# Nanobody design against YtxJ

An arginine on a helix of YtxJ, a bacillithiol system redox-active protein from Bacteroidota, was met by tyrosine, asparagine and aspartate side chains of the starting nanobody. The binding effects described here were computed, as were the structures, and would need confirming by experiment.

Target (possibly one domain): MDFFDFSPSISLEDIEKRSEKRRQIILKHSTRCIISSMALRNLTQCDAEADCWVLDLLNHRELSNEISVRYQITHQSPQIILLHHGEVQLSASHEQITCELLTKDYGQ

Starting nanobody: QVQLQESGGGLVQAGGSLRLSCAVSGITVSKYVNYWYRQAPGKQRELVAIIIGEKLRFYADSAKGRFTISRDNTKNTVYLQMDNLKPEDTAVYYCNAVRNPGDYWGQGTQVTVSS

The predicted pose of the binder on its target:
């Protein structure tokens, strides 16, 4: 799995378009939450075919709110949102963020 | 062969500064999520800082405002600038680079902060 910073240089529309070819994950991350750091660590070790866009919640409150409104998903920290073919396939928060959730459609 | 080599540790007075370097060979370090950890005697290893991509940086509360993680891609090297050091910062500092299946660690560098 490849990791990128979710910065203003990329839009949600761009991520949705990229999800036509390869699964895209948005990870809402906070440096003030040990559960968030553990979730990031676990995902960096995950053997899943996806791109992961890490959103710094402390510096990007507006983008976090836009994500919640756009996808109709109540904000949590940490939280993942998986996109494929322009559609949300799953979301998970806190300790429910596991590698197993990301590998269900990956290689049998 | 992948190697991570920390340097720049040592003894420093409280309030002082150190810059740690992690020189990396065998991988392109910018393609990895880069971490600094530390471990004090009798304590569990703890996260200090993370750098992802070009600009995304995260810090543990104990490091925020005092420490800065950075990377020089032309030197394939990760840095930790440590300012306003305190005795509680005394630990072995480790660099770590992670991108599945790779999870690579350095040997560590000792930082000792005296009163």
């Amino acid at each position: 799995m490849d990791f990128f910073d979710f910065s203003p240089s990329i839009s949600l529309e761009d991520i949705e378009k990229r999800s036509e070819k390869r699964r895209q994950i948005i990870l809402k991350h906070s440096t003030r939450c040990i559960i968030s750091s553990m979730a990031l660590r676990n995902l960096t070790q995950c053997d899943a075919e996806a791109d992961c866009w890490v959103l710094d919640l402390l510096n990007h409150r507006e983008l976090s709110n836009e994500i919640s409104v756009r996808y109709q998903i109540t904000h949590q920290s940490p939280q993942i949102i998986l996109l494929h073919h322009g559609e949300v396939q799953l979301s998970a928060s806190h300790e429910q963020i596991t590698c197993e959730l990301l590998t269900k459609d990956y290689g049998q | 062969q992948v190697q991570l080599q920390e340097s720049g540790g040592g003894l420093v007075q409280a309030g002082g500064s150190l810059r740690l370097s992690c020189a990396v060979s065998g991988i392109t370090v910018s393609k990895y999520v880069n971490y600094w950890y530390r471990q004090a005697p009798g304590k569990q290893r703890e996260l200090v800082a993370i750098i992802i991509g070009e600009k995304l940086r995260f810090y543990a509360d104990s490091a925020k405002g005092r420490f800065t993680i950075s990377r020089d891609n032309t030197k394939n090297t990760v840095y930790l600038q440590m300012d306003n050091l305190k005795p509680e910062d005394t630990a072995v500092y480790y660099c770590n680079a992670v991108r599945n299946p790779g999870d690579y660690w350095g040997q560590g560098t000792q930082v000792t902060v005296s009163s």

Numbering runs sequentially along each chain, without an antibody scheme. That arginine was target Arg41. The binder's CDR2 lay against strand residues including target Phe3, Asp5 and Val54, while CDR3 reached the helix and the loop at target Asp47. Each variant was made from, and compared with, the best design so far.

## p.Ile52Leu/p.Glu54Lys/p.Pro101Arg

Ile52 in CDR2 rested against target Phe3, Phe4, Leu40 and Val54; binder Glu54 and Pro101 had no steady partners. Together the mutations were predicted to strengthen binding and were carried forward. Leu52 kept target Phe3 and Val54, Lys54 formed a backbone hydrogen bond to target Asp5, and Arg101 formed a salt bridge with target Asp47. Added positive charge may have suited these acidic surroundings.

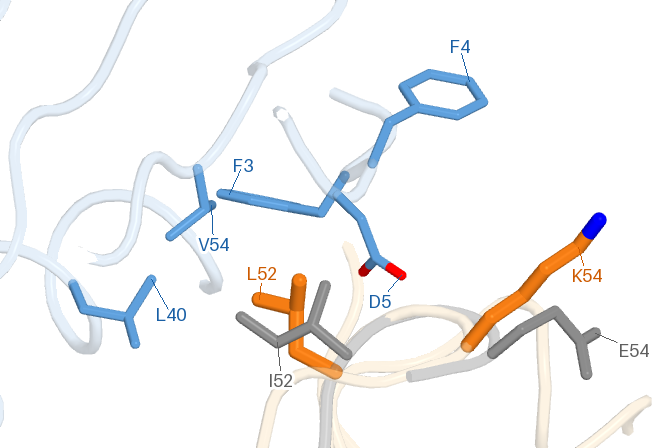
The p.Ile52Leu/p.Glu54Lys site near target Phe3, Asp5 and Val54, with old side chains gray, new ones orange and target residues blue. Here and below, any dashes link polar atoms that lie close in one sampled model; only those that persist from model to model count as bonds in the text.

## p.Arg101Pro

Arg101 in CDR3 lay against target Asp47 and paired with its charge. Restoring proline was predicted to weaken binding greatly, leaving no reliable binding mode. Proline cannot form that salt bridge, which suggested that arginine contributed to the earlier gain.

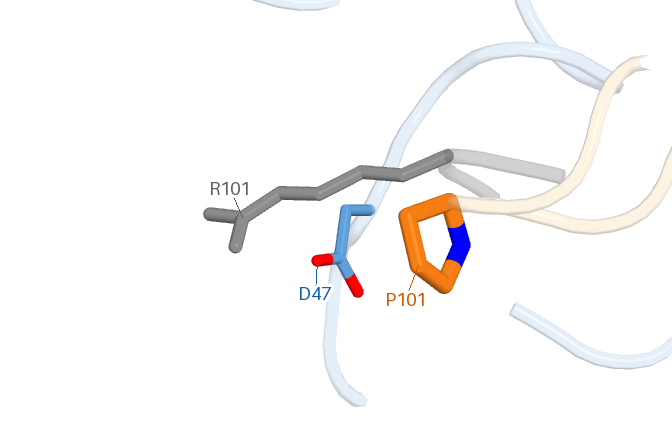
The p.Arg101Pro variant laid onto the earlier pose, beside target Asp47.

## p.Tyr35Phe/p.Leu56Arg/p.Phe58Glu

Tyr35 in CDR1 contacted target Arg41 and hydrogen-bonded to Thr44. In CDR2, Leu56 touched target Asp5 and Val54, and Phe58 covered target His29, Thr31, Val54 and Asp56. Predicted binding weakened sharply, and placement became uncertain. Losing a hydroxyl or putting charges at packing positions could each have contributed.

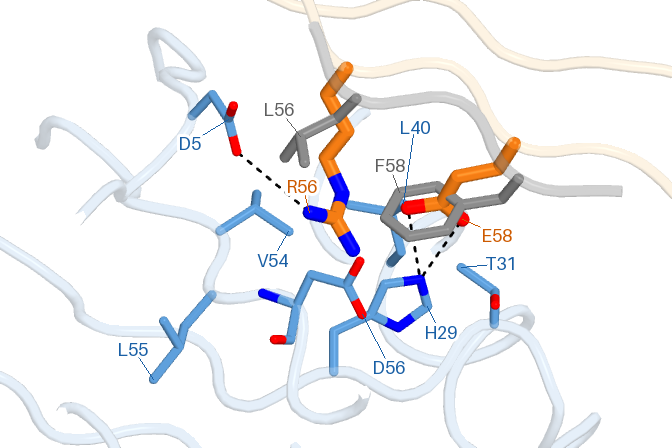
The p.Leu56Arg/p.Phe58Glu site with target Asp5, His29, Val54 and Asp56.

## p.Lys55Arg/p.Asp103Asn

Lys55 in CDR2 made a backbone hydrogen bond to target Asp5. Asp103 in CDR3 formed a salt bridge with target Arg41 and a hydrogen bond to Gln45. The pair was predicted to weaken binding severely, with no dependable pose. Neutralizing the arginine's partner was a plausible cause, though it was not tested alone.

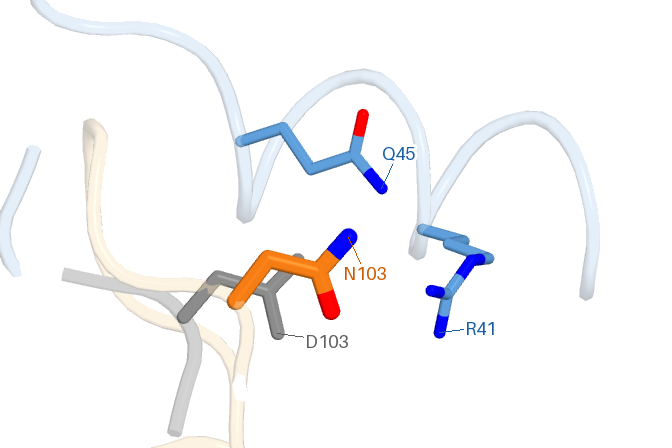
The p.Asp103Asn site with target Arg41 and Gln45.

## p.Leu56Ile/p.Arg57Thr

Leu56 sat against target Asp5 and Val54, while neighboring binder Arg57 had no lasting contact. Binding was predicted to weaken markedly, and the binder's position was unresolved. The contacts offered no clear explanation.

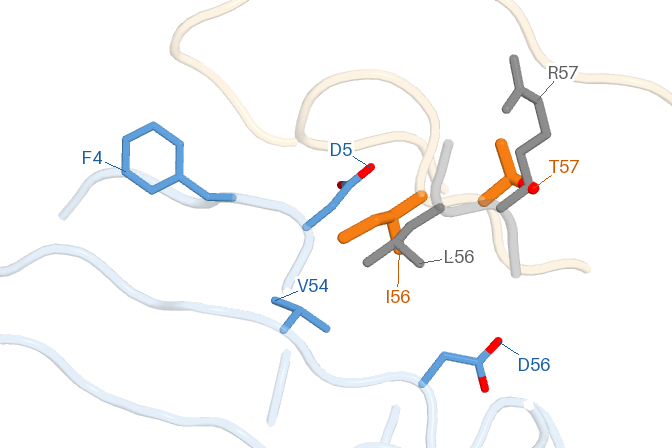
The p.Leu56Ile/p.Arg57Thr site near target Asp5 and Val54.

## p.Leu52Ile/p.Leu56Gly/p.Arg99Ser

Leu52 touched target Phe3 and Val54, Leu56 touched target Asp5 and Val54, and Arg99 in CDR3 paired with target Asp2. This combination was predicted to weaken binding. Ile52 added contact with target Leu40, but Gly56 only grazed target Asp5 and Ser99 lost the salt bridge. Binder Tyr35 and Val98 also lost their interactions with target Thr44. These losses apparently outweighed a new salt bridge between binder Asp61 and target Arg32.

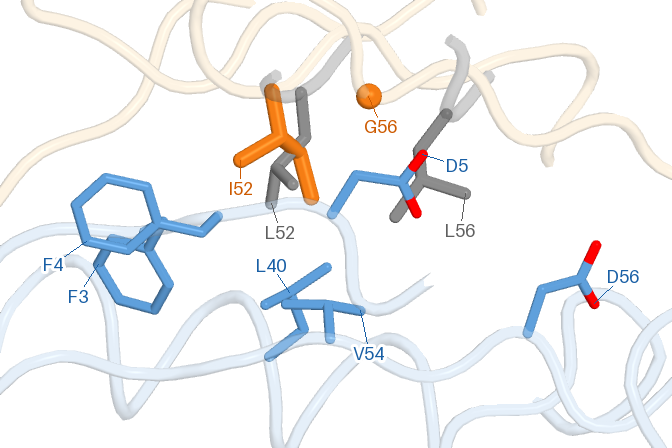
The p.Leu52Ile/p.Leu56Gly site with target Phe3, Asp5, Leu40 and Val54.

## p.Phe58Tyr

The Phe58 ring lay across target His29, Thr31, Val54 and Asp56. Adding a hydroxyl was predicted to weaken binding drastically, and no convincing pose emerged. The patch may have lacked room or a hydrogen-bonding partner for it.

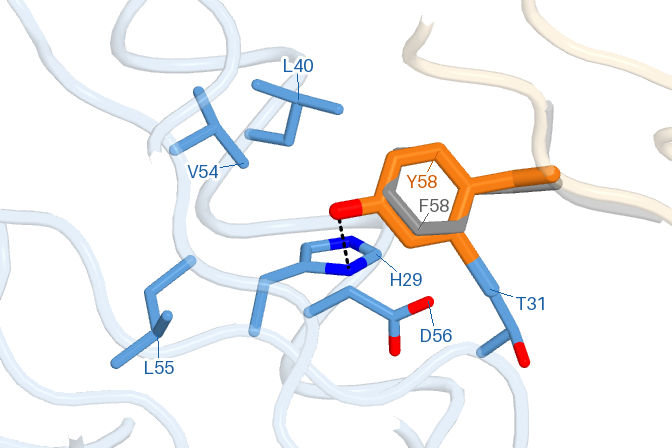
The p.Phe58Tyr site with target His29, Thr31, Val54 and Asp56.

## p.Phe58Leu/p.Val98Trp

Phe58 occupied that same patch, and Val98 in CDR3 leaned on target Thr44 and Gln45. Modelled binding weakened substantially, without a settled pose. Leucine may have covered too little surface, or tryptophan may have crowded the helix.

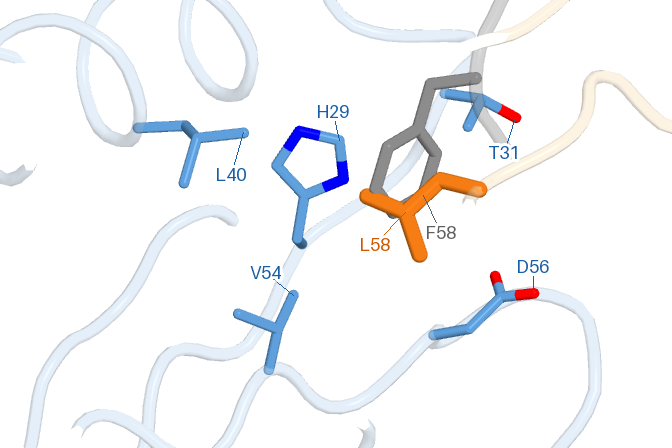
The p.Phe58Leu site with target His29, Thr31, Val54 and Asp56.

## p.Lys55Asn

Lys55 engaged target Asp5 through a backbone hydrogen bond. Asparagine was predicted to strengthen binding, and this variant became the best design so far. The bond persisted, binder Leu56 gained its own backbone bond to target Asp5, and Leu52 reached target Leu40. Asparagine, common in turns, may have helped CDR2 settle against the strand.

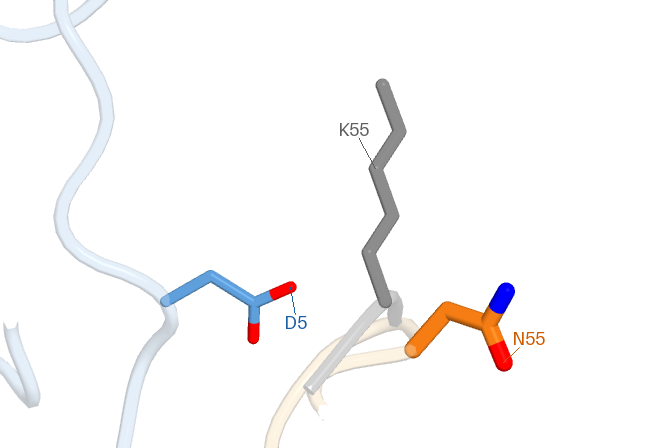
The p.Lys55Asn site beside target Asp5.

## p.Val33Gln/p.Asn96Tyr/p.Asp103Gln

Val33 in CDR1 contacted target Phe3 and Thr44. Asn96 in CDR3 hydrogen-bonded to target Arg41, and Asp103 engaged target Arg41 and Gln45. The prediction was for much weaker binding, with no trustworthy placement. All the replacements were larger and a negative charge was lost, so crowding or poorer charge pairing seemed possible.

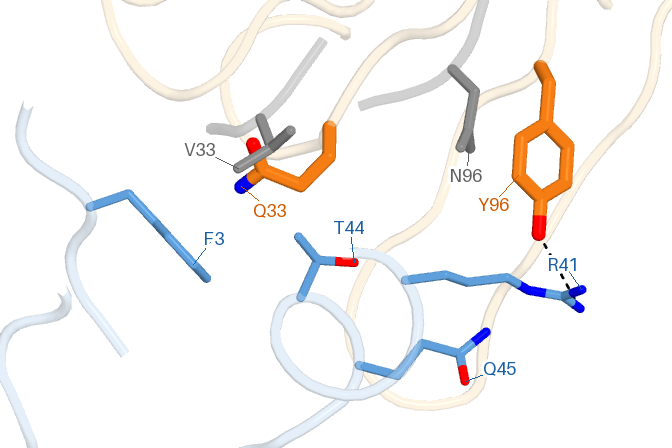
The p.Val33Gln/p.Asn96Tyr site with target Phe3, Arg41 and Thr44.

## p.Tyr35Gly/p.Leu56Glu/p.Asn96Val

Tyr35 and Asn96 both met target Arg41, while Leu56 lay against target Asp5 and Val54. These mutations were predicted to weaken binding heavily, and the pose became unreliable. Stripping partners from the arginine or placing glutamate near an aspartate could have been responsible.

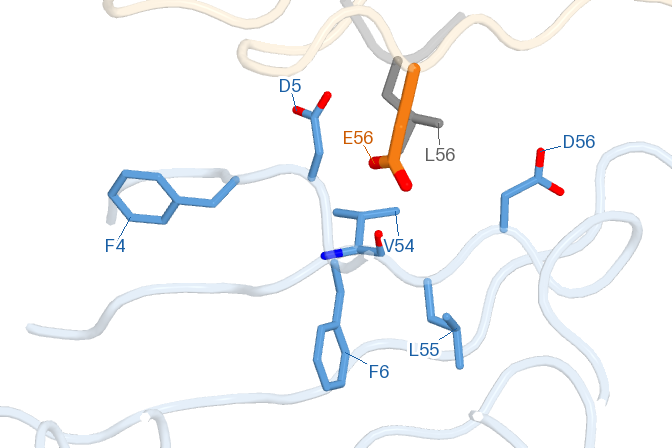
The p.Leu56Glu site laid onto the earlier pose, near target Asp5, Val54 and Asp56.

## p.Ile50Val

Ile50 in CDR2 only brushed target Leu40. Valine was predicted to leave binding essentially unchanged and was not kept. It made the same marginal contact, suggesting that the extra carbon mattered little.

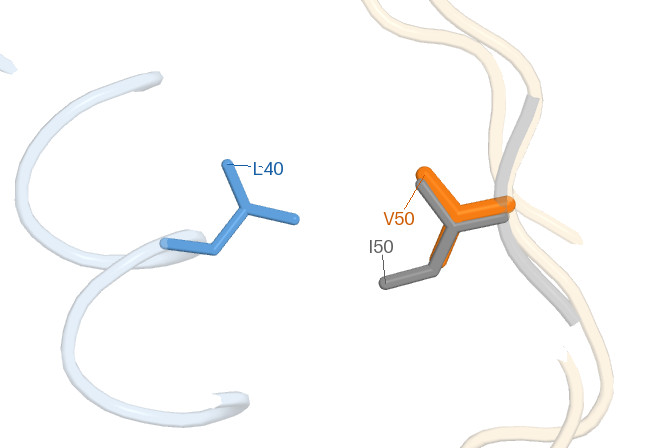
The p.Ile50Val site beside target Leu40.

## p.Ile50Pro/p.Gly53Pro/p.Leu56His

Within CDR2, Ile50 skimmed target Leu40, Gly53 lightly touched target Phe3, Phe4 and Asp5, and Leu56 contacted target Asp5 and Val54. Binding was predicted to weaken steeply, with no well-defined complex. The prolines may have distorted CDR2, though histidine's share could not be separated.

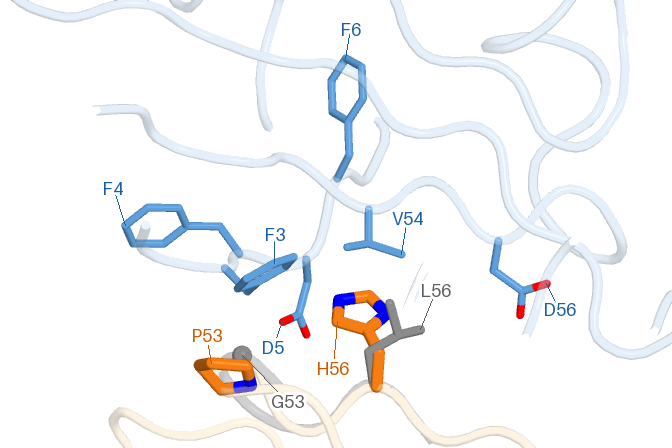
The p.Gly53Pro/p.Leu56His site laid onto the earlier pose, near target Phe3, Phe4, Asp5 and Val54.

## p.Gly53Gln

Gly53 made only glancing contact with target Phe3, Phe4 and Asp5. Even so, glutamine was predicted to weaken binding greatly, leaving no credible pose. The loop probably needed glycine's small size or backbone freedom.

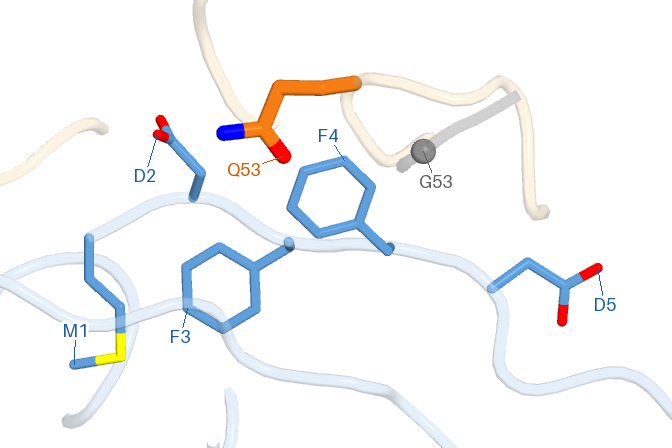
The p.Gly53Gln site with target Phe3, Phe4 and Asp5.

## p.Leu52Phe/p.Phe58Ser/p.Arg101Lys

Leu52 rested on target Leu40 and Val54, Phe58 covered the patch around target His29, and Arg101 paired with target Asp47. Computed binding weakened sharply, and placement was uncertain. Lysine preserved the charge, so altered CDR2 packing was a plausible but unproven cause.

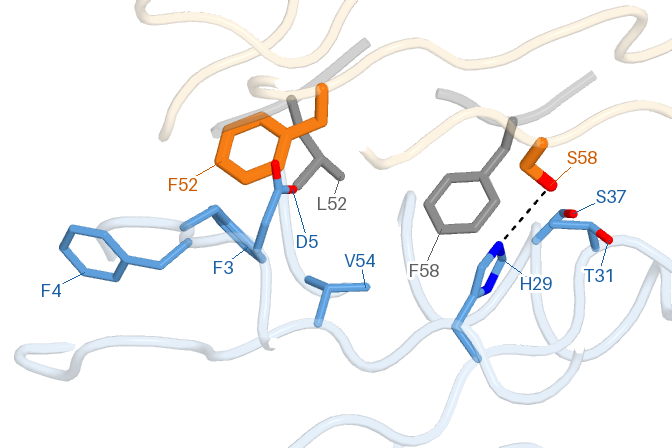
The p.Leu52Phe/p.Phe58Ser site with target Phe3, His29, Thr31 and Val54.

## p.Asn96Asp/p.Asn100Gly

Asn96 hydrogen-bonded to target Arg41. Asn100 in CDR3 touched target Asp47 and hydrogen-bonded to the backbones of target Met1 and Thr44. The pair was predicted to strengthen binding and was retained. Asp96 formed a salt bridge with target Arg41, while Gly100 kept only the backbone bond to target Thr44. Better charge pairing or a more relaxed loop could have explained the gain.

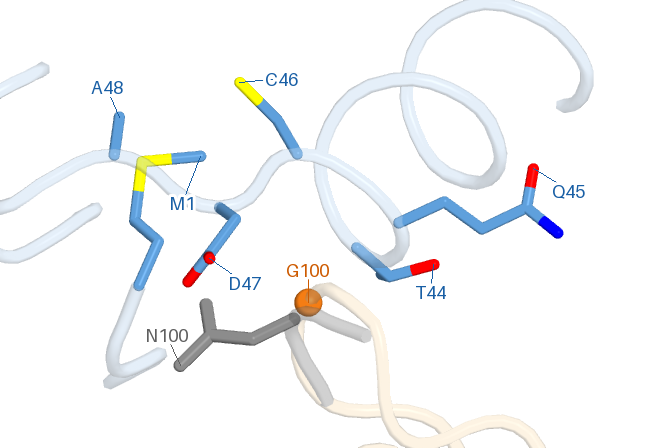
The p.Asn100Gly site with target Met1, Thr44 and Asp47.

## p.Leu52Phe

Leu52 nestled against target Leu40 and Val54. Phenylalanine alone was predicted to weaken binding severely, with no reliable pose. Its ring was probably too bulky for a space that had accepted leucine and isoleucine.

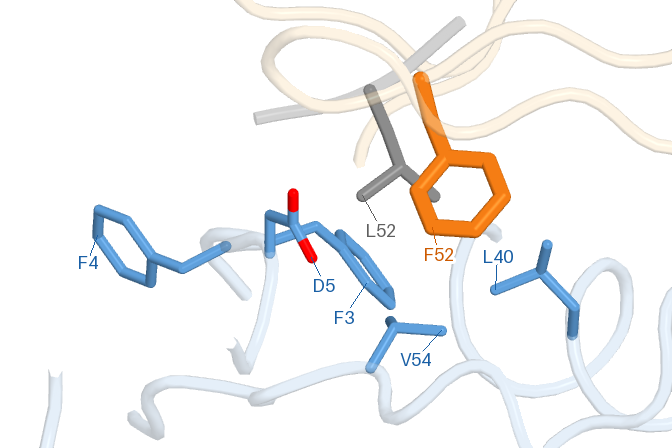
The p.Leu52Phe site with target Phe3, Leu40 and Val54.

## The resulting design

The best design overall carried p.Ile52Leu/p.Glu54Lys/p.Lys55Asn/p.Asn96Asp/p.Asn100Gly/p.Pro101Arg. It was predicted to bind far more strongly than the starting nanobody, with moderate confidence in the modelled interface.

Final sequence: QVQLQESGGGLVQAGGSLRLSCAVSGITVSKYVNYWYRQAPGKQRELVAIILGKNLRFYADSAKGRFTISRDNTKNTVYLQMDNLKPEDTAVYYCDAVRGRGDYWGQGTQVTVSS

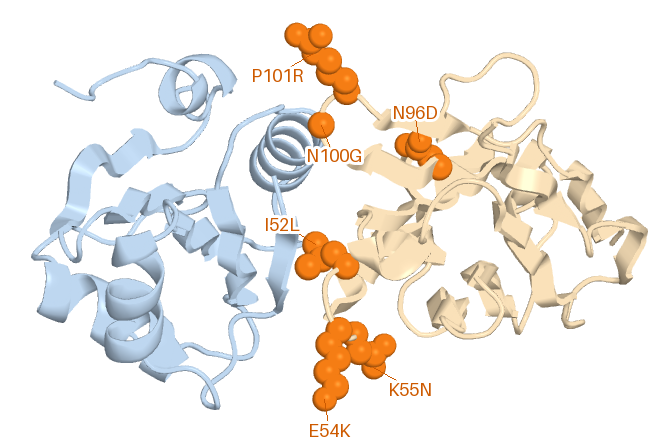
The final complex, with the target pale blue, the binder pale orange and side chains differing from the start as orange spheres.

## What the predictions favored

Around the helix and nearby acidic residues, the predictions favored complementary charges. Binder Asp96 and Asp103 paired with target Arg41, supported by binder Tyr35 and Tyr37. Binder Arg101 met target Asp47, and binder Arg99 met target Asp2. Of these, only Arg101 was tested alone.

Around target Val54, they favored closely fitted hydrophobic side chains: leucine at binder positions 52 and 56, and phenylalanine at 58. Binder Gly53 and Asn55 suited a CDR2 loop that held target Asp5 through backbone hydrogen bonds.

The clearest changes to avoid were phenylalanine at binder position 52, glutamine at 53, tyrosine at 58 and proline at 101. Variants replacing binder Tyr35, Leu56 or Asp103 were also all predicted to bind more weakly, though each carried other mutations.